Interviewer: The target is an orphan protein from Pseudoalteromonas, or possibly one domain of it: MSNQDITALKHAFTSDKLFYDDANFPRGFSRSGNFTLLEAEILENYGAILQALHKKTVQPSNDLQTQFVKTLQGEQEPSNAFEKAWLKYLKLTTNAARFHTVFGKSKSTGSEISYGRQIEEF

The starting binder is a nanobody, numbered sequentially and not by an antibody scheme: EVQLVESGGGVVQPGGSLRLSCVASRILTDLSNMAWYRQTPGNQRDWLATIRAGGDTKYADSVKGRFTVSRDNAKNTVYLQMNSLRPEDTALYYCRDAPFNYWGQGTLVTVSS

Where do they meet?

Designer: All structures and outcomes here are computed predictions, unconfirmed by experiment. The site centers on target T71 to P78, where a helix runs out into a loop, with target H54 to K56 and L87 to T94 nearby. The binder's CDR1 and CDR2 loops meet the helix end, its framework lies against the target loop, and CDR3 reaches target L90 and K91. Each design is made from the best so far, the incumbent, and compared with it.

Interviewer: What happens with D30Y+A98S in the binder?

Designer: Binder D30 forms a salt bridge with target K107, and A98 grazes target T71 to G74. The design ranks worse than the start and has no reliable pose. Losing the charge pair or putting a hydroxyl in a close space could each be responsible.

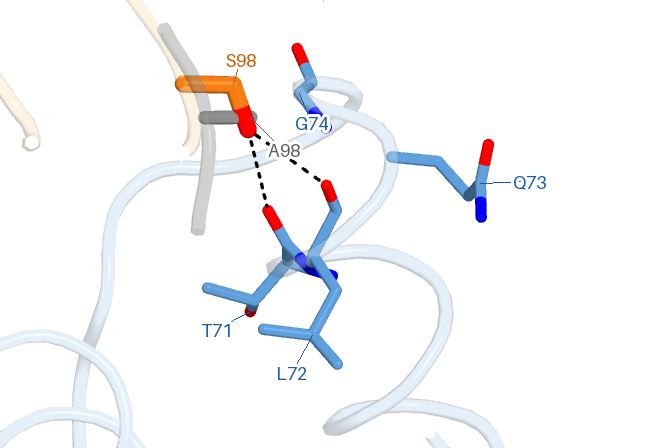
A98S near target T71 to G74, with the old side chain gray, the new one orange and target residues blue. Dashes in these pictures mark polar contacts in a single prediction; the text follows the consensus of the predictions, so the two can differ.

Interviewer: And I27Y+N33H?

Designer: Binder I27 has no steady contact, while N33 hydrogen bonds to the backbone of target L72 and rests against target Q73. Predicted affinity is lower. The binder's placement is uncertain, but histidine may be unable to reproduce asparagine's backbone bond.

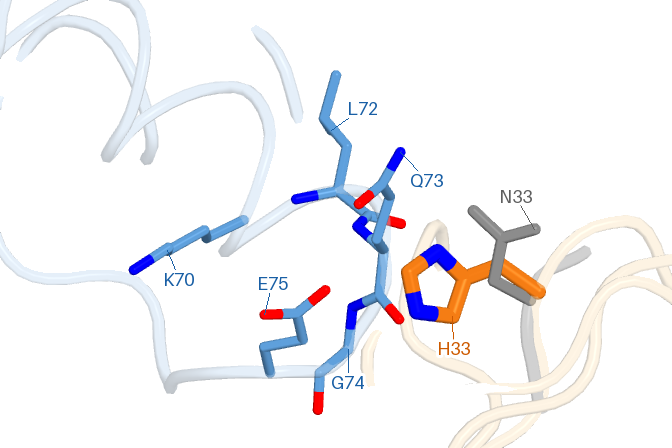
An overlay of N33H beside target L72, Q73 and G74.

Interviewer: What about R96K+F100L, in CDR3?

Designer: Binder R96 hydrogen bonds to the backbone of target Q76, and F100 lies against target L90 and T94. This is expected to be a weaker binder. No dependable pose emerges. Both swaps keep their chemical class but change shape and reach, and either could carry the cost.

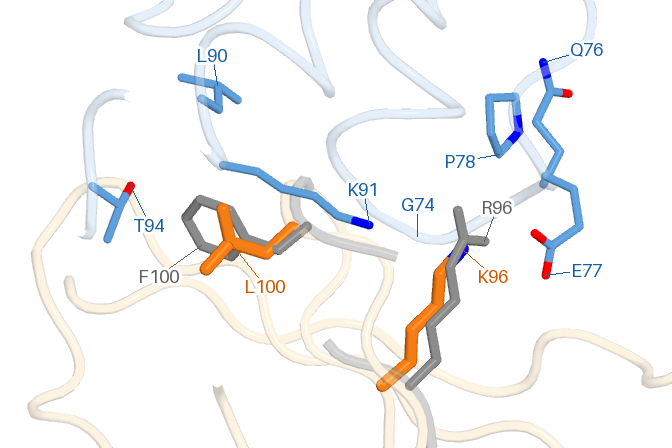
R96K+F100L with target Q76, L90 and T94.

Interviewer: How does L28N+F100M do?

Designer: Binder L28 makes no lasting contact, and F100 is again the ring against target L90 and T94. The design ranks worse, with its contacts unresolved. Perhaps neither leucine nor methionine replaces a flat aromatic surface, though neither is tested alone.

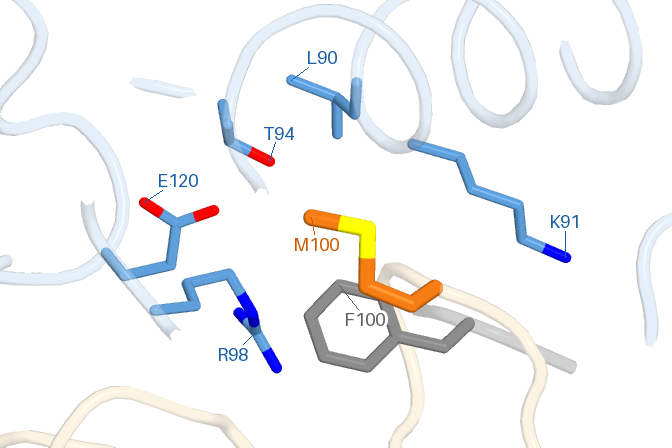
F100M near target L90, K91 and T94.

Interviewer: And R26S+N101T?

Designer: Binder R26 brushes target T94 and N95, and N101 sits against target P78. By the model, this one is less likely to bind. It cannot be placed with confidence, so a poor fit of branched threonine against the proline is only a guess.

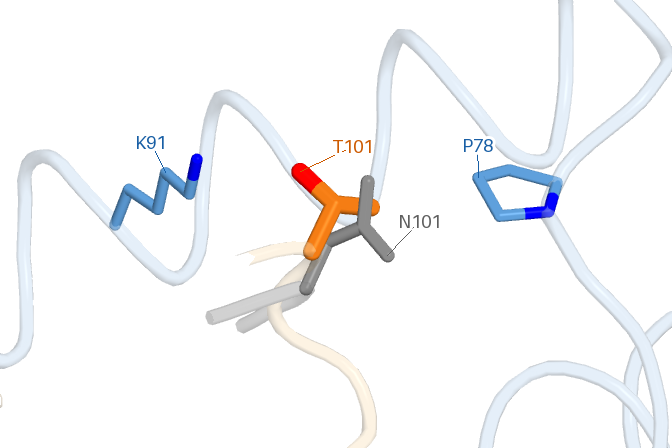
An overlay of N101T with target P78 and K91.

Interviewer: What does A98H+Y102R do?

Designer: Binder A98 lightly touches target T71 to G74, while Y102 leans on target K91 and hydrogen bonds to target N95. Predicted affinity is far lower, and the start remains the incumbent. There is no trustworthy pose, but histidine might crowd the helix end, and arginine would bring positive charge beside a lysine.

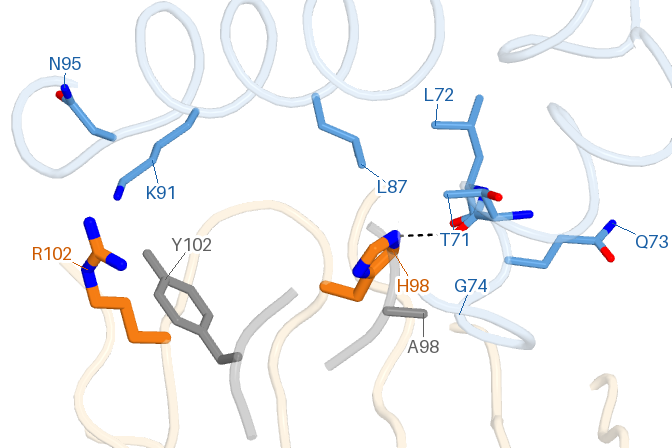
A98H+Y102R with target T71 to G74, K91 and N95.

Interviewer: How about L31E+R96Y?

Designer: Binder L31 only skims target H54 and T94, and R96 has its bond to the backbone of target Q76. The design ranks far better and becomes the incumbent. The pose shifts: Y96 lies against target G74, E31 grazes target H54, and binder R52 gains a hydrogen bond to target Q73. Glycine leaves its backbone exposed, which may suit a flat ring, but this pair alone cannot assign the credit.

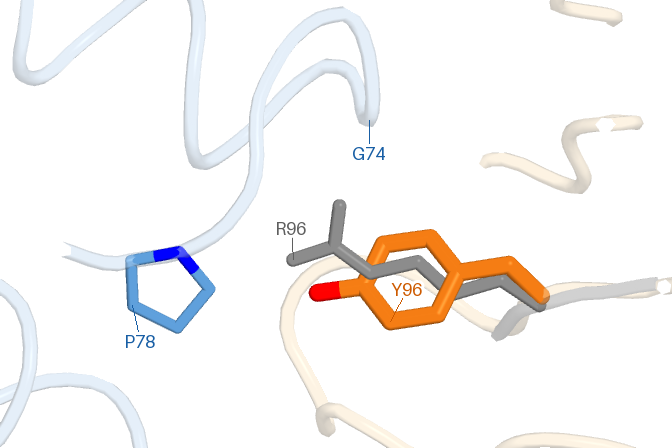
An overlay of R96Y with target G74 and P78.

Interviewer: From there, what does E31W do?

Designer: Binder E31 has just that light contact with target H54. The design ranks worse. Tryptophan reaches target E120, but the binder moves and its R52 loses the bond to target Q73. The large ring seems to gain its contact at the expense of the wider fit.

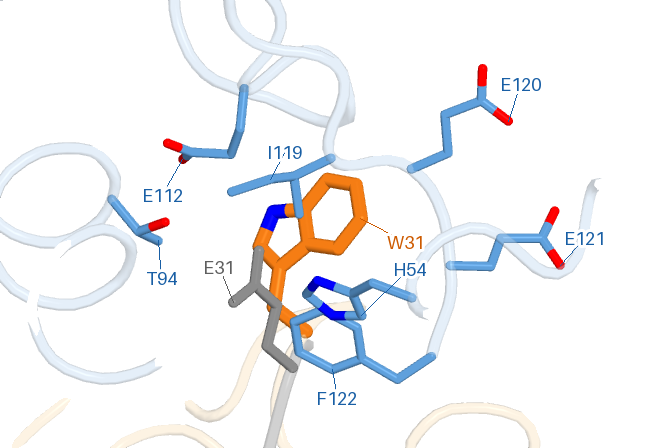
E31W with target H54, T94 and E120.

Interviewer: And D30N+N33F?

Designer: Binder D30 has no steady partner in this incumbent, while N33 still bonds to the backbone of target L72 and touches target Q73. A weaker binder is expected. N30 stays unengaged, and F33 keeps only the contact with target Q73. In the altered pose, binder R26 gains a hydrogen bond to target N95, while R52 loses its own to target Q73. Phenylalanine's side chain cannot make the backbone bond, a plausible cost.

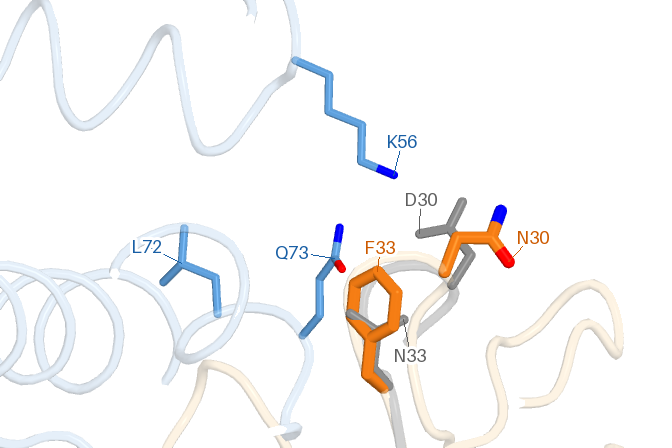
An overlay of D30N+N33F with target K56, L72 and Q73.

Interviewer: What comes of K58A+A98V?

Designer: Binder K58 lies along target E75 and forms a salt bridge with it, and A98 skims the helix end. Predicted affinity drops. A58 hardly reaches target E75, while V98 presses against target L72 and G74. The binder shifts, losing R45's salt bridge to target E77, Y96's contact with target G74 and P99's with target L72. Valine may displace its neighbors, although the missing lysine could matter as much.

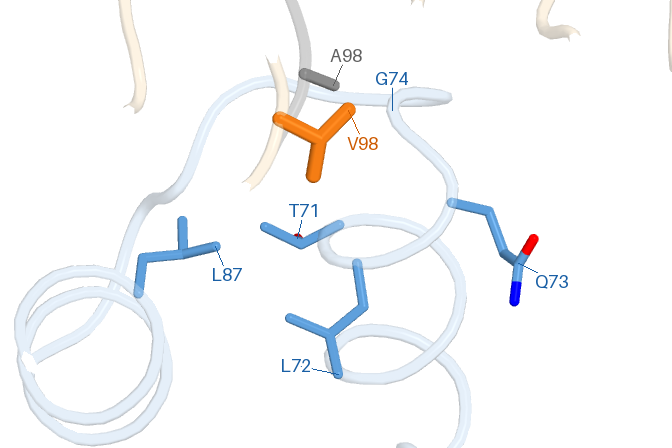
A98V beside target L72, G74 and L87.

Interviewer: And A98G+Y102T?

Designer: Binder A98 sits by target T71 to G74, and Y102 rests on target K91. The model finds this far less likely to bind and gives it no reliable pose. Glycine could loosen CDR3, and threonine offers the lysine much less surface than tyrosine does.

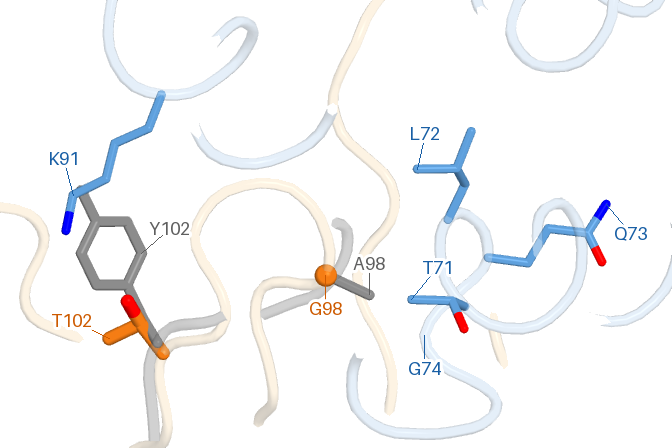
A98G+Y102T with target T71 to G74 and K91.

Interviewer: How does A35L+R52K fare?

Designer: Binder A35 just reaches target G74. R52 hydrogen bonds to target Q73 but sits near the like charge of target K56. The design ranks far worse, and its placement is unclear. Leucine may be too large so close to the target backbone, while lysine keeps the repulsion and might lose the bond.

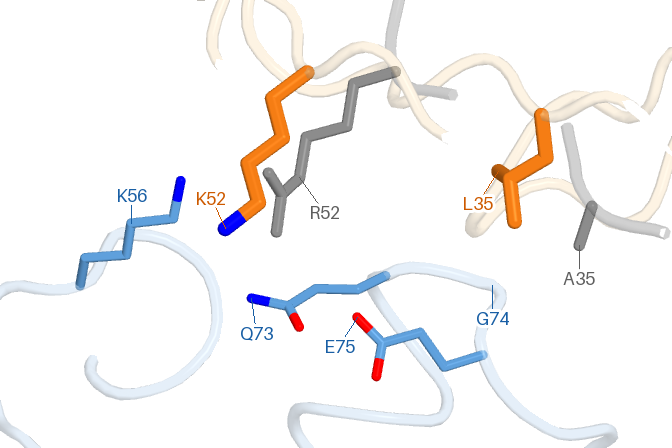
A35L+R52K with target K56, Q73 and G74.

Interviewer: What about T50H?

Designer: Binder T50 hydrogen bonds to the backbone of target Q73. Predicted affinity is lower with histidine. The pose changes, and the ring lies against target Q73 and E75 without that bond, suggesting that added packing does not make up for it.

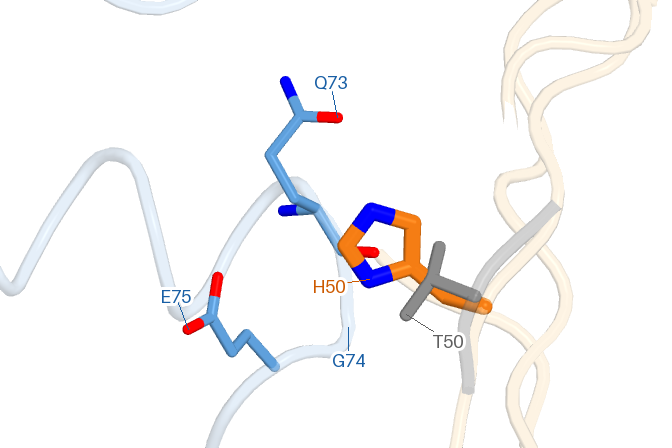
T50H beside target Q73, G74 and E75.

Interviewer: And Y96R+P99L?

Designer: Binder Y96 covers target G74, and P99 nestles against target L72, L87 and L90. The design ranks worse, so the incumbent is still L31E+R96Y. R96 bonds to the backbone of target Q76 and touches target E77, while L99 meets target L72. As the pose moves, binder R52 loses its bond to target Q73 and F100 leaves target L90. Either mutation could be responsible.

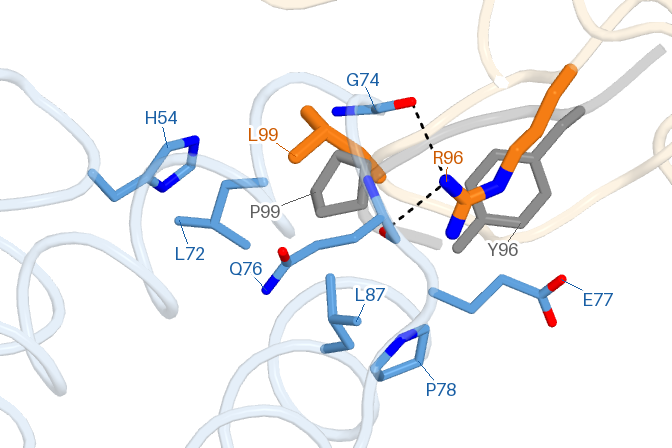
Y96R+P99L with target L72, G74, Q76, E77 and L87.

Interviewer: What does P99L do alone?

Designer: It replaces the same proline, against target L72, L87 and L90. This is expected to be a far stronger binder, and it is carried forward. In a shifted pose, L99 lies against target L90 and K91. Binder Y37 gains a hydrogen bond to the backbone of target E75, and target E77 gains packing from binder Y96 and a hydrogen bond from binder W103. Lost are R45's salt bridge to target E77, R52's bond to target Q73 and F100's contact with target L90. Replacing rigid proline may let CDR3 and the framework settle more favorably. It also points to Y96R as the liability in the previous pair.

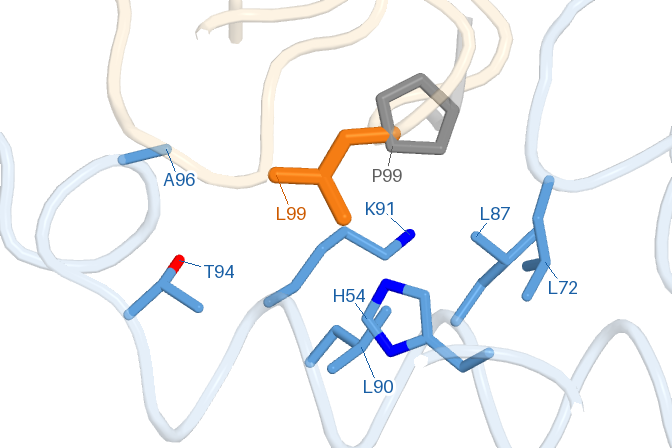
P99L among target L72, L87, L90 and K91.

Interviewer: How about R52L+G54D?

Designer: Binder R52 remains near the positive charge of target K56, and G54 has no steady contact. The design ranks better and takes over as incumbent. L52 rests against target Q73, and D54 forms a salt bridge with target K56. Binder K58 trades its packing on target E75 for a hydrogen bond to target Q73, which binder N33 stops touching. Turning repulsion into attraction is a likely explanation, though the two mutations are not separated.

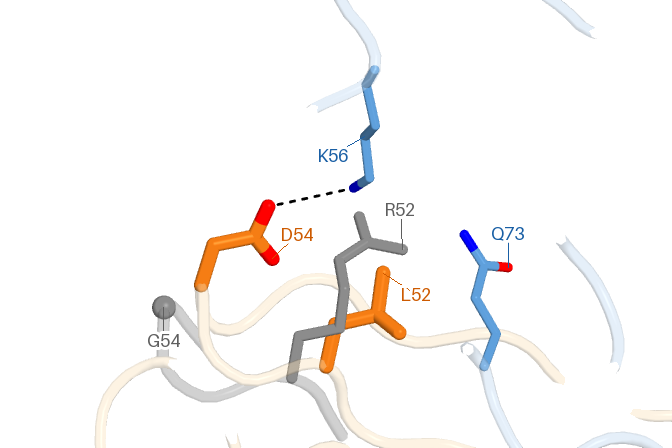
R52L+G54D with target K56 and Q73.

Interviewer: And Y96R on this incumbent?

Designer: Binder Y96 now lies against target G74 and E77. Predicted affinity is far lower. Arginine bonds to the backbone of target Q76 and touches target E77, but the pose moves. Binder K58, L99 and F100 gain packing on target Q73, L72 and L90, respectively, while hydrogen bonds vanish from E31 to target H54, Y37 to the backbone of target E75, and K58 to target Q73. This isolates the tyrosine's value, which may lie in holding a pose where those bonds can form.

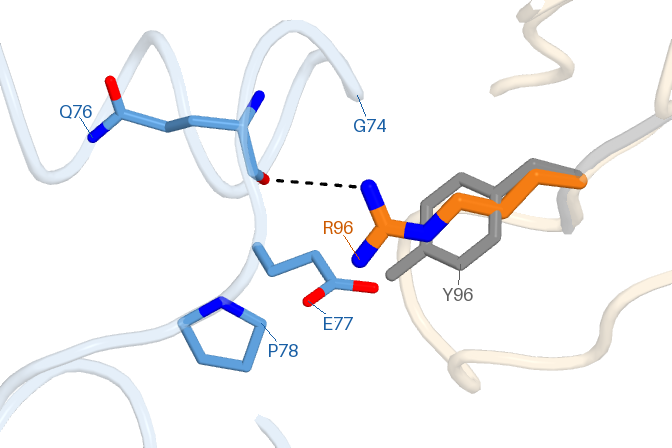
An overlay of Y96R with target G74, Q76, E77 and P78.

Interviewer: What happens with I27V+A35R?

Designer: Binder I27 has no consistent contact, and A35 sits against target G74. By the model, the design is far less likely to bind, and no clear pose forms. Both designs that enlarge position 35 fall sharply, suggesting little room there, though each carries another mutation.

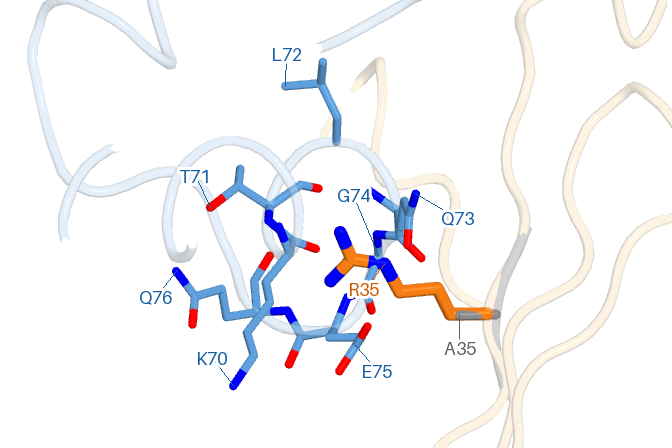
An overlay of A35R with target K70 to Q76.

Interviewer: And T50N?

Designer: Binder T50 touches target Q73 and bonds to its backbone. The design ranks about the same, so the incumbent stays. N50 keeps the backbone bond. Binder N33 regains contact with target Q73, while Y37 loses its packing on target G74 and K58 its bond to target Q73. Set beside histidine, this suggests that a small polar residue suffices if the backbone bond survives.

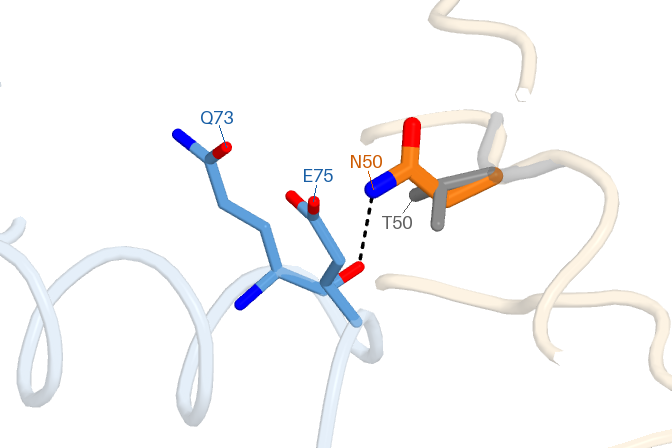
An overlay of T50N with target Q73 and E75.

Interviewer: Which design is best overall?

Designer: L31E+R52L+G54D+R96Y+P99L, which ranks far better than the start and has a confidently predicted interface. Its sequence is: EVQLVESGGGVVQPGGSLRLSCVASRILTDESNMAWYRQTPGNQRDWLATILADGDTKYADSVKGRFTVSRDNAKNTVYLQMNSLRPEDTALYYCYDALFNYWGQGTLVTVSS

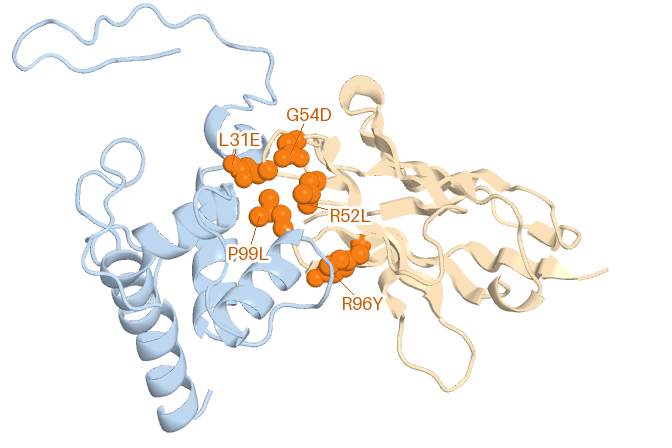
The whole final complex, with the target pale blue, the binder pale orange and side chains that differ from the start as orange spheres.

Interviewer: So what does this target want from a binder?

Designer: The predictions favor a close fit to the exposed backbone of target L72 to Q76, with hydrogen bonds from binder N33, Y37 and a threonine or asparagine at 50. The clearest preferences, each isolated by a single mutation, are tyrosine over arginine at binder 96, against target G74 and E77, and leucine over proline at binder 99, against target L90 and K91. Binder W47, F100, N101 and W103 supply the surrounding packing.

At the edges, they favor complementary charge, though that evidence comes mostly from paired mutations. Binder E31 pairs with target K55, binder D54 and D56 with target K56, and binder K58 with target E75, while a neutral leucine at binder 52 avoids repulsion from target K56.

They disfavor tryptophan at binder 31 and histidine at 50. More tentatively, they argue against bulk at 35, rings at 33, and replacing binder A98, F100 or Y102, although the final contacts do not explain a need for Y102. Extra packing tends not to raise predicted affinity here when it costs a hydrogen bond to the target's backbone.